# Single replacements in a nanobody against Immunity protein 53

## The chemical problem

The target was Immunity protein 53 from unclassified *Pelosinus*, possibly one domain of a longer protein. The chosen site is a difficult mixture. Helices present a greasy surface of aliphatic and aromatic side chains, while lysines and arginines crowd its edge and acidic residues lie nearby. A binder must cover the greasy part without leaving charges unanswered.

The structures are models, and the verdicts on each variant come from computed interface scores, not from measured binding.

Target sequence: MNVIKLLEEWYISNCEGDWEHDWNVKIQSVDMLGWLISINLVDTRVDGKEFPVYKVERSVDDWVHCKVENSIFNGSGGAGNLEEILIVFITWLVKVDKNFRKKK

Starting nanobody (VHH): QVQLVESGGGLVRPGGSLRLSCAASGSIFKFMEMGWYRQAPGKQRELVARIFYVGWTDYADSVKGRFTISRDNAKNAVYLQMNSLKPEDTAVYYCNAVDILDLDKEYWGQGTQVTVSS

Residues are numbered sequentially along each chain, not by an antibody scheme. In the starting model, binder Trp56 covered target Phe51, Pro52, Val88, Thr91, Trp92 and Lys95. Binder Phe31 and Leu101 met target Ile87, and binder Asp58 paired with target Lys95. Each variant was compared with the running best, which changed only when a variant was superior.

## Phe52Met

Replacement of Phe52, in the binder's second CDR loop, by methionine was inferior by the score, and the starting design was kept. Phe52 had rested against target Thr91, Val94 and Lys95; Met52 kept Thr91 and Lys95 but lost Val94. Binder Trp56 also lost its contact with Lys95, while Phe31 gained one with Glu83. Losing the flat aromatic ring may have weakened this greasy contact.

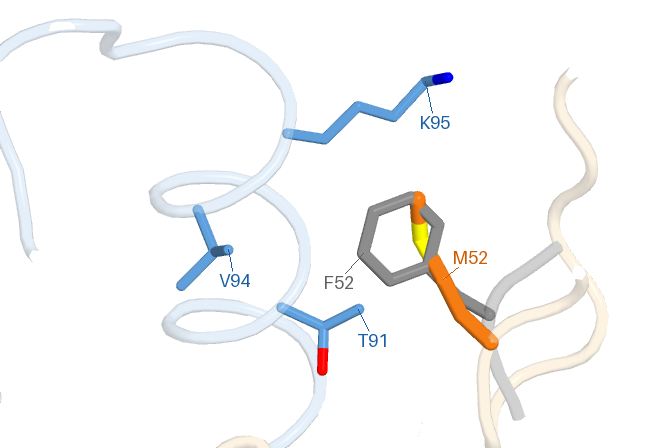
Close-up of Phe52Met, with the old side chain in gray, the new one in orange and target residues Thr91, Val94 and Lys95 in blue. Throughout, dashed lines are the polar contacts of just the one model drawn; the text counts only contacts that most of the models share.

## Phe52Asp

With aspartate at the same position, the modelled interface deteriorated, so this variant was not carried forward. Asp52 touched only target Thr91. Binder Tyr53 gained a hydrogen bond to Glu84, but Asp58 lost its salt bridge with Lys95, Thr57 lost its backbone hydrogen bond to that lysine, and Trp56 moved off Val88. A small, charged side chain is probably a poor substitute for a ring on a largely greasy surface.

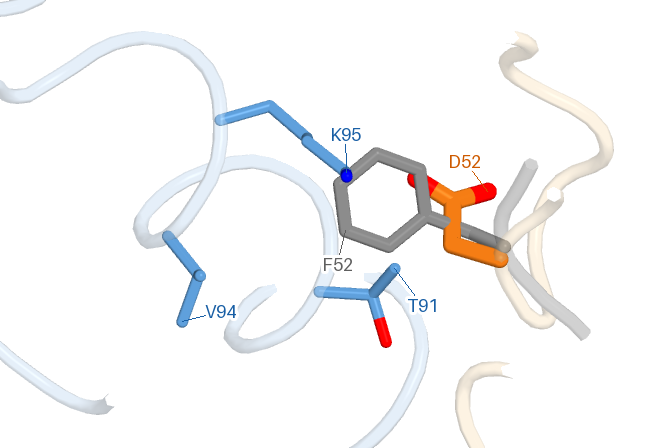
Close-up of Phe52Asp with target residues Thr91, Val94 and Lys95.

## Phe31Tyr

Tyrosine in place of Phe31, in the first CDR loop, was superior by the score and became the running best. Phe31 had sat against target Ile87, and Tyr31 did the same. The replacement retained the aromatic ring and added a polar hydroxyl, which may suit a site with acidic residues close by. No new contact accounted for the gain, however.

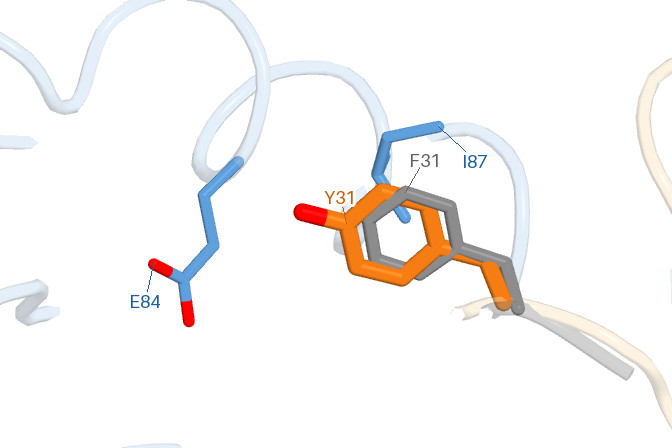
Close-up of Phe31Tyr with target residues Glu84 and Ile87.

## Phe52Thr

Now tested beside Tyr31, threonine at position 52 was predicted to be tolerated: the score hardly moved, and the running best stayed in place. Both Phe52 and Thr52 touched target Thr91 and Lys95. Around them, binder Tyr31 and Tyr53 gained contacts with Glu84, whereas Arg50 lost its hydrogen bond to the backbone of Lys95 and Trp56 lost Val88 and Lys95. These gains and losses may have offset one another.

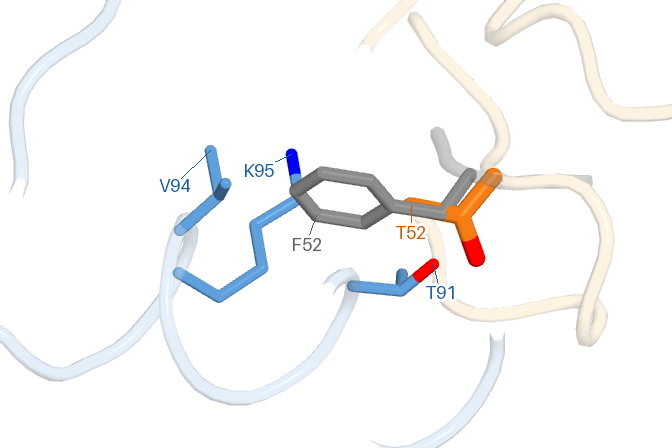
Close-up of Phe52Thr with target residues Thr91, Val94 and Lys95.

## Arg50Tyr

Replacing Arg50, in the second CDR loop, with tyrosine was predicted to be damaging, and the variant was set aside. The arginine side chain had made a hydrogen bond to the backbone of target Lys95; Tyr50 found no steady partner. Elsewhere, binder Tyr31 gained a hydrogen bond to Glu83, Val54 reached Val88 and Ile100 reached Ile90. Against that, Trp56 and Thr57 lost contacts with Lys95, and Leu101 lost Leu6. A bulky ring without a partner may have been a burden here.

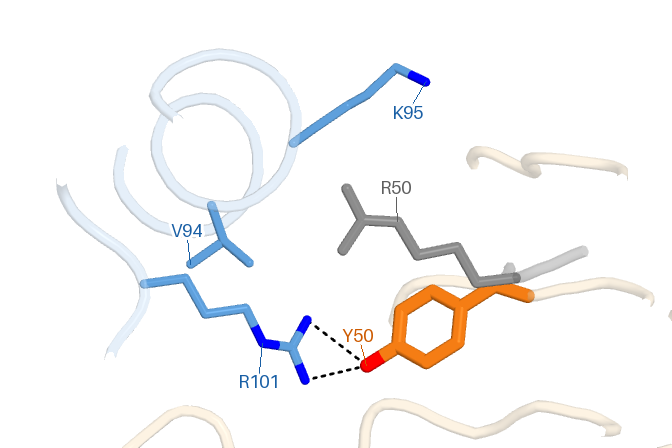
Close-up of Arg50Tyr with target residues Val94, Lys95 and Arg101.

## Leu101Ile

Isoleucine for Leu101, in the third CDR loop, left the score about level, and the running best was retained. Leu101 had contacted target Val3, Leu6 and Ile87. Ile101 kept Leu6 and Ile87, exchanging Val3 for Met1 and Asn2. The two side chains are similar in size and equally greasy, which probably explains the small effect.

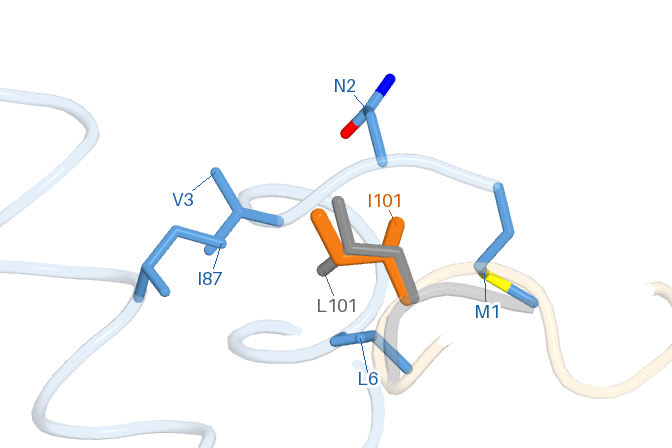
Close-up of Leu101Ile with target residues Met1, Asn2, Val3, Leu6 and Ile87.

## Trp56Tyr

Tyrosine at position 56 of the second CDR loop was far inferior by the score and went no further. In the running best, Trp56 covered target Phe51, Pro52, Tyr54, Val88, Thr91, Trp92 and Lys95. The model of the variant was too uncertain for its contacts to be read. Tyrosine is smaller and more polar than tryptophan, a plausible handicap at so broad a greasy contact.

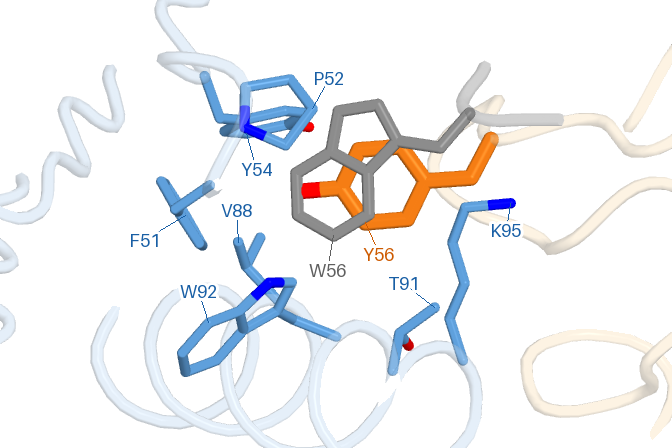
Close-up of Trp56Tyr with target residues Phe51, Pro52, Tyr54, Val88, Thr91, Trp92 and Lys95.

## Leu101Phe

Phenylalanine at position 101 was tolerated, with no real change in score and no change of running best. Phe101 kept all three of leucine's target contacts, Val3, Leu6 and Ile87, and its backbone gained a hydrogen bond to Arg101 of the target. Binder Ile100 also reached Val94. The larger side chain evidently fitted in the model, and its greasy character suited the same neighbors, but the extra contacts brought no clear advantage.

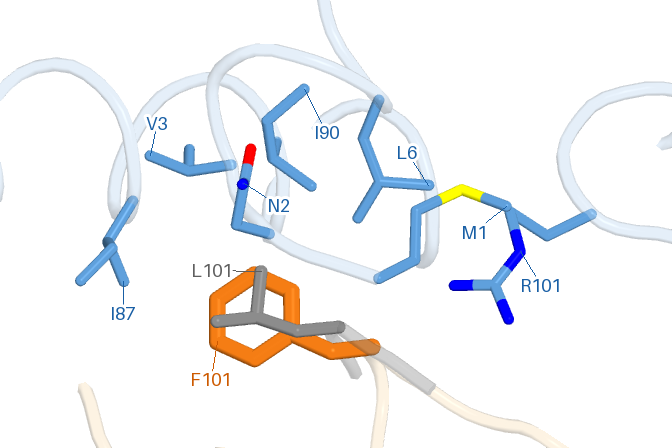
Close-up of Leu101Phe with target residues Met1, Val3, Leu6, Ile87 and Arg101 among those drawn.

## Tyr31Lys

Lysine in place of Tyr31 was inferior by the score, and Tyr31 remained. The new side chain formed a salt bridge with target Glu83 and still touched Ile87, but binder Leu101 lost its own contact with Ile87. The added charge pair apparently did not make up for losing the aromatic ring.

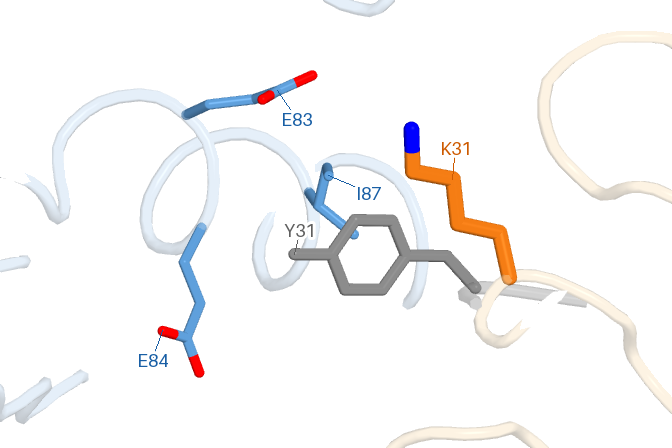
Close-up of Tyr31Lys with target residues Glu83, Glu84 and Ile87.

## Arg50Trp

When tryptophan replaced Arg50, the modelled interface deteriorated, and the running best was unchanged. As with tyrosine, the hydrogen bond to the backbone of target Lys95 disappeared and the new ring had no steady contact. Binder Val54 gained Val88, which was not enough to rescue the score. Again, a large aromatic side chain seemed ill suited to this position.

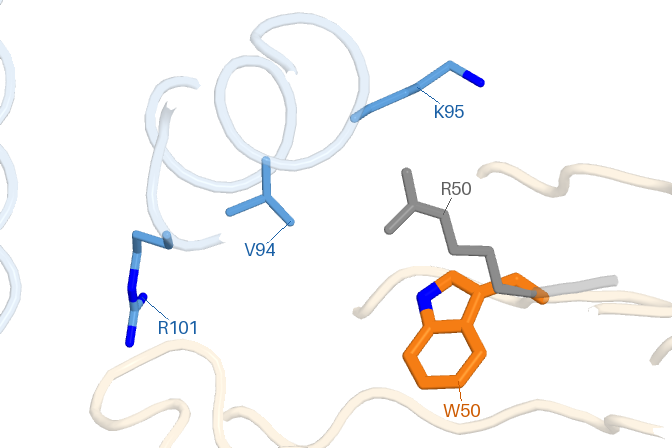
Close-up of Arg50Trp with target residues Val94, Lys95 and Arg101.

## Trp56Met

Methionine at position 56 was predicted to be tolerated, scoring about level with the tryptophan it replaced; it was not carried forward. Met56 held on to target Phe51, Pro52, Thr91, Trp92 and Lys95, though it lost Tyr54 and Val88. Binder Val54 gained Thr91, and Arg50 lost its hydrogen bond to the backbone of Lys95. A long, greasy side chain may therefore cover enough of this patch without being aromatic.

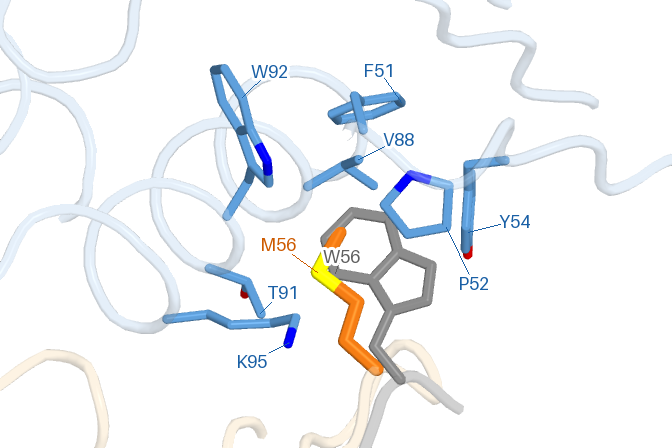
Close-up of Trp56Met with target residues Phe51, Pro52, Tyr54, Val88, Thr91, Trp92 and Lys95.

## Arg50Ala

Alanine at position 50 made little difference to the score, and Arg50 was kept. The arginine's hydrogen bond to the backbone of target Lys95 was lost, as was the one from the backbone of binder Thr57, and Ala50 itself made no steady contact. Since these losses were tolerated, the trouble with tyrosine and tryptophan may have been their bulk more than the missing hydrogen bond.

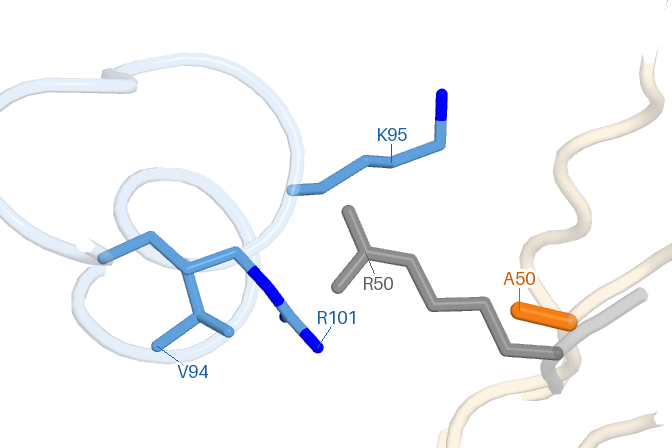
Close-up of Arg50Ala with target residues Val94, Lys95 and Arg101.

## Tyr53Pro

Proline for Tyr53, in the second CDR loop, was superior by the score and became the new running best, joining Tyr31. Tyr53 had made no steady target contact, and Pro53 only grazed Thr91. The larger changes were in its neighbors: binder Val54 gained Val88 and Thr91, and Ile100 gained Val94, while Arg50, Trp56 and Thr57 all lost contacts with Lys95. More greasy contact may have outweighed those losses, but the model does not settle the point.

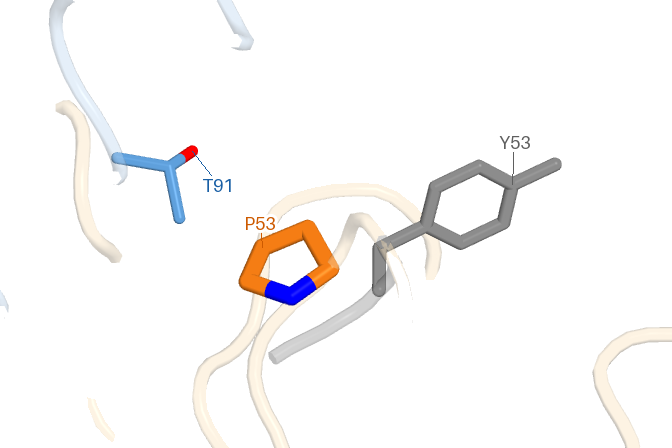
Close-up of Tyr53Pro with target residue Thr91.

## Ile28Asp

Aspartate for Ile28, in the first CDR loop, was about neutral by the score, so the running best stood. Neither side chain had a steady contact with the target. Exchanging a greasy residue for a charged one probably mattered little because the position lies away from the interface.

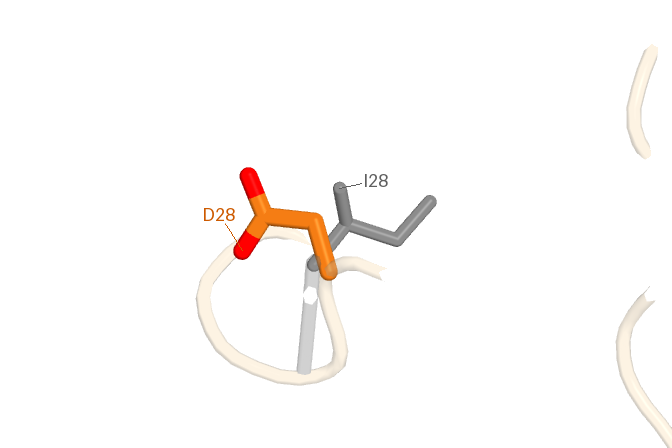
Close-up of Ile28Asp, with no target residue close enough to be drawn.

## Lys105Val

Valine for Lys105, in the third CDR loop, was likewise tolerated without a meaningful change in score, and it was not adopted. Lysine and valine both lacked steady target contacts. Removing a positive charge here cost no modelled interaction with the target.

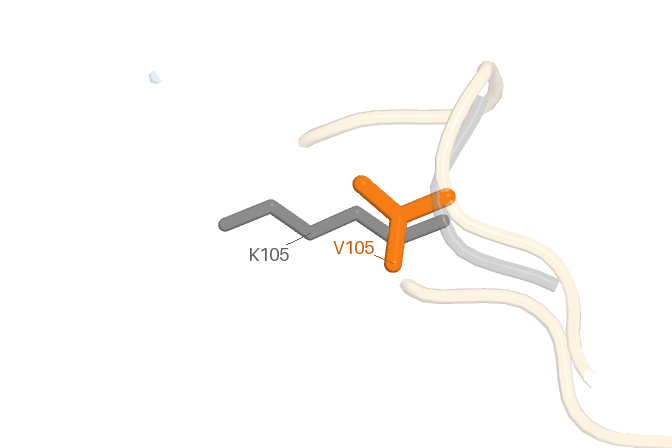
Close-up of Lys105Val, with no target residue close enough to be drawn.

## Phe52Leu

Leucine at position 52, tried beside Tyr31 and Pro53, was predicted to be strongly damaging and was rejected. Yet Leu52 touched target Thr91 and Lys95, just as Phe52 had. The one recorded loss was binder Leu101's contact with Ile87. That seems too little to explain so large a fall, particularly as threonine had been tolerated before Pro53 was present.

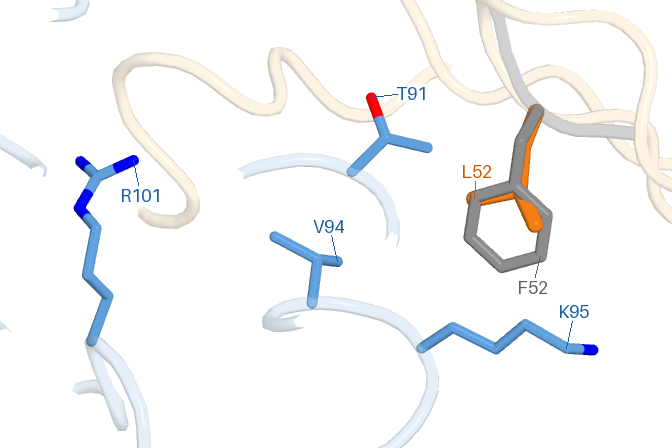
Close-up of Phe52Leu with target residues Thr91, Val94, Lys95 and Arg101.

## Arg50Gly

Glycine at position 50 was far inferior by the score, leaving the running best intact. By this stage Arg50 no longer bonded to Lys95 and instead lay near target Arg101, a like charge. Glycine removed that apparent clash and made no steady contact of its own, yet the modelled interface deteriorated badly. The contacts do not explain why.

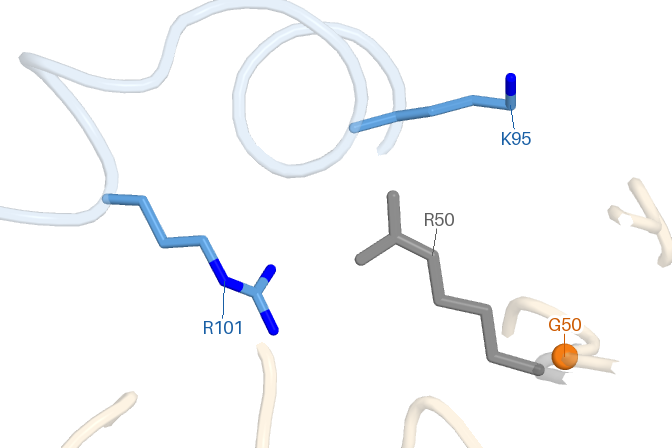
Close-up of Arg50Gly with target residues Lys95 and Arg101.

## Leu101Gly

Removing the side chain of Leu101 by replacement with glycine was strongly damaging by prediction, and leucine was retained. Its firm contacts with target Val3, Leu6 and Ile87 gave way to slight ones with Met1, Asn2 and Leu6, and binder Ile100 lost Thr91. Glycine has no greasy side chain with which to fill this part of the site, the likely reason for the drop.

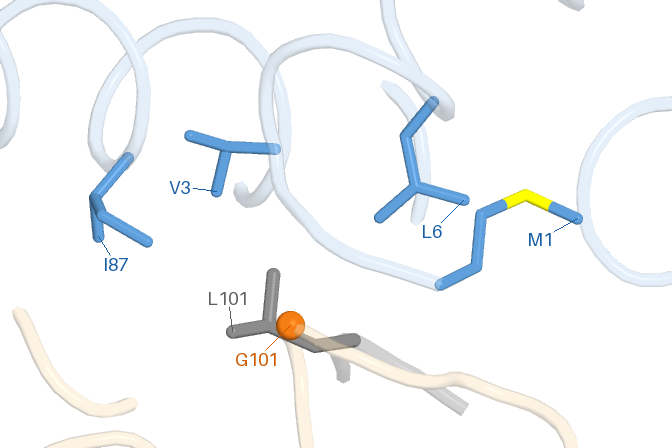
Close-up of Leu101Gly with target residues Met1, Val3, Leu6 and Ile87.

## Leu101Tyr

Tyrosine at position 101 was inferior by the score and was not carried forward. Tyr101 touched target Met1, Asn2 and Val3 and gained a hydrogen bond to Glu83, but gave up Leu6 and Ile87; binder Ile100 again lost Thr91. Phenylalanine had been tolerated, albeit before Pro53 was introduced, so the polar hydroxyl may be what suited this greasy spot poorly.

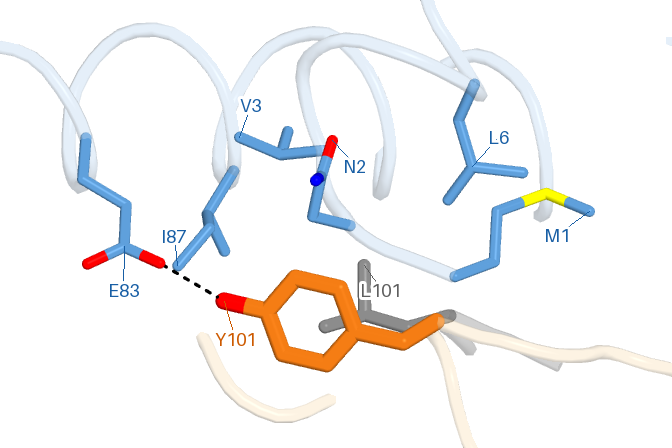
Close-up of Leu101Tyr with target residues Met1, Asn2, Val3, Leu6, Glu83 and Ile87.

## The overall best design

The best design carried two replacements, Phe31Tyr and Tyr53Pro, and was superior to the starting design by the score. The model of its interface was only moderately confident.

Final sequence: QVQLVESGGGLVRPGGSLRLSCAASGSIFKYMEMGWYRQAPGKQRELVARIFPVGWTDYADSVKGRFTISRDNAKNAVYLQMNSLKPEDTAVYYCNAVDILDLDKEYWGQGTQVTVSS

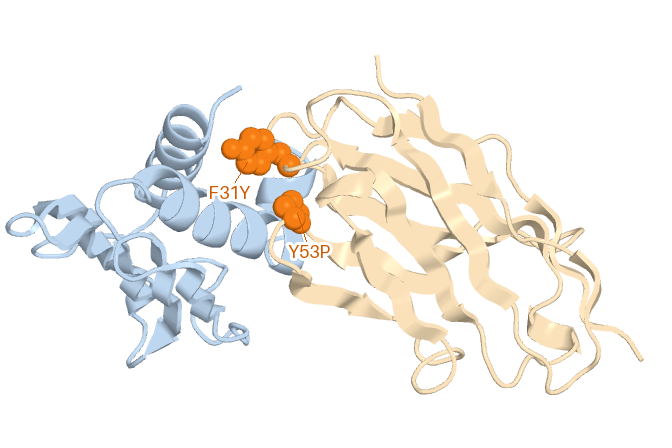
The whole final complex, with the target in pale blue, the binder in pale orange and the changed side chains, Tyr31 and Pro53, as orange spheres.

## What this target wants from a binder

The predictions favor a greasy core with selected polar groups around it. At position 101, leucine, isoleucine and phenylalanine all served against target Leu6 and Ile87, while glycine and tyrosine did not. Position 56 favors a large, greasy side chain: tryptophan or methionine, not tyrosine.

At position 31, tyrosine was preferred to both phenylalanine and lysine, so a ring with a hydroxyl is the best-supported choice. Proline is favored at position 53, apparently through its effect on neighboring residues. Phenylalanine remains the safest choice at position 52; methionine, aspartate and leucine were inferior, while the tolerance of threonine shows that no simple rule of size or greasiness applies.

Position 50 is best left as arginine. Alanine was tolerated before Pro53 was added, but tyrosine, tryptophan and glycine should be avoided. Positions 28 and 105 appear permissive, on the evidence of one replacement each.

In the final model, binder Glu33, Asp58 and Asp104 paired with target Arg101, Lys95 and Lys103. Acidic residues there are chemically sensible, but none was tested by replacement. New polar contacts are not enough by themselves: Lys31 and Tyr101 each gained one with Glu83 and still scored worse.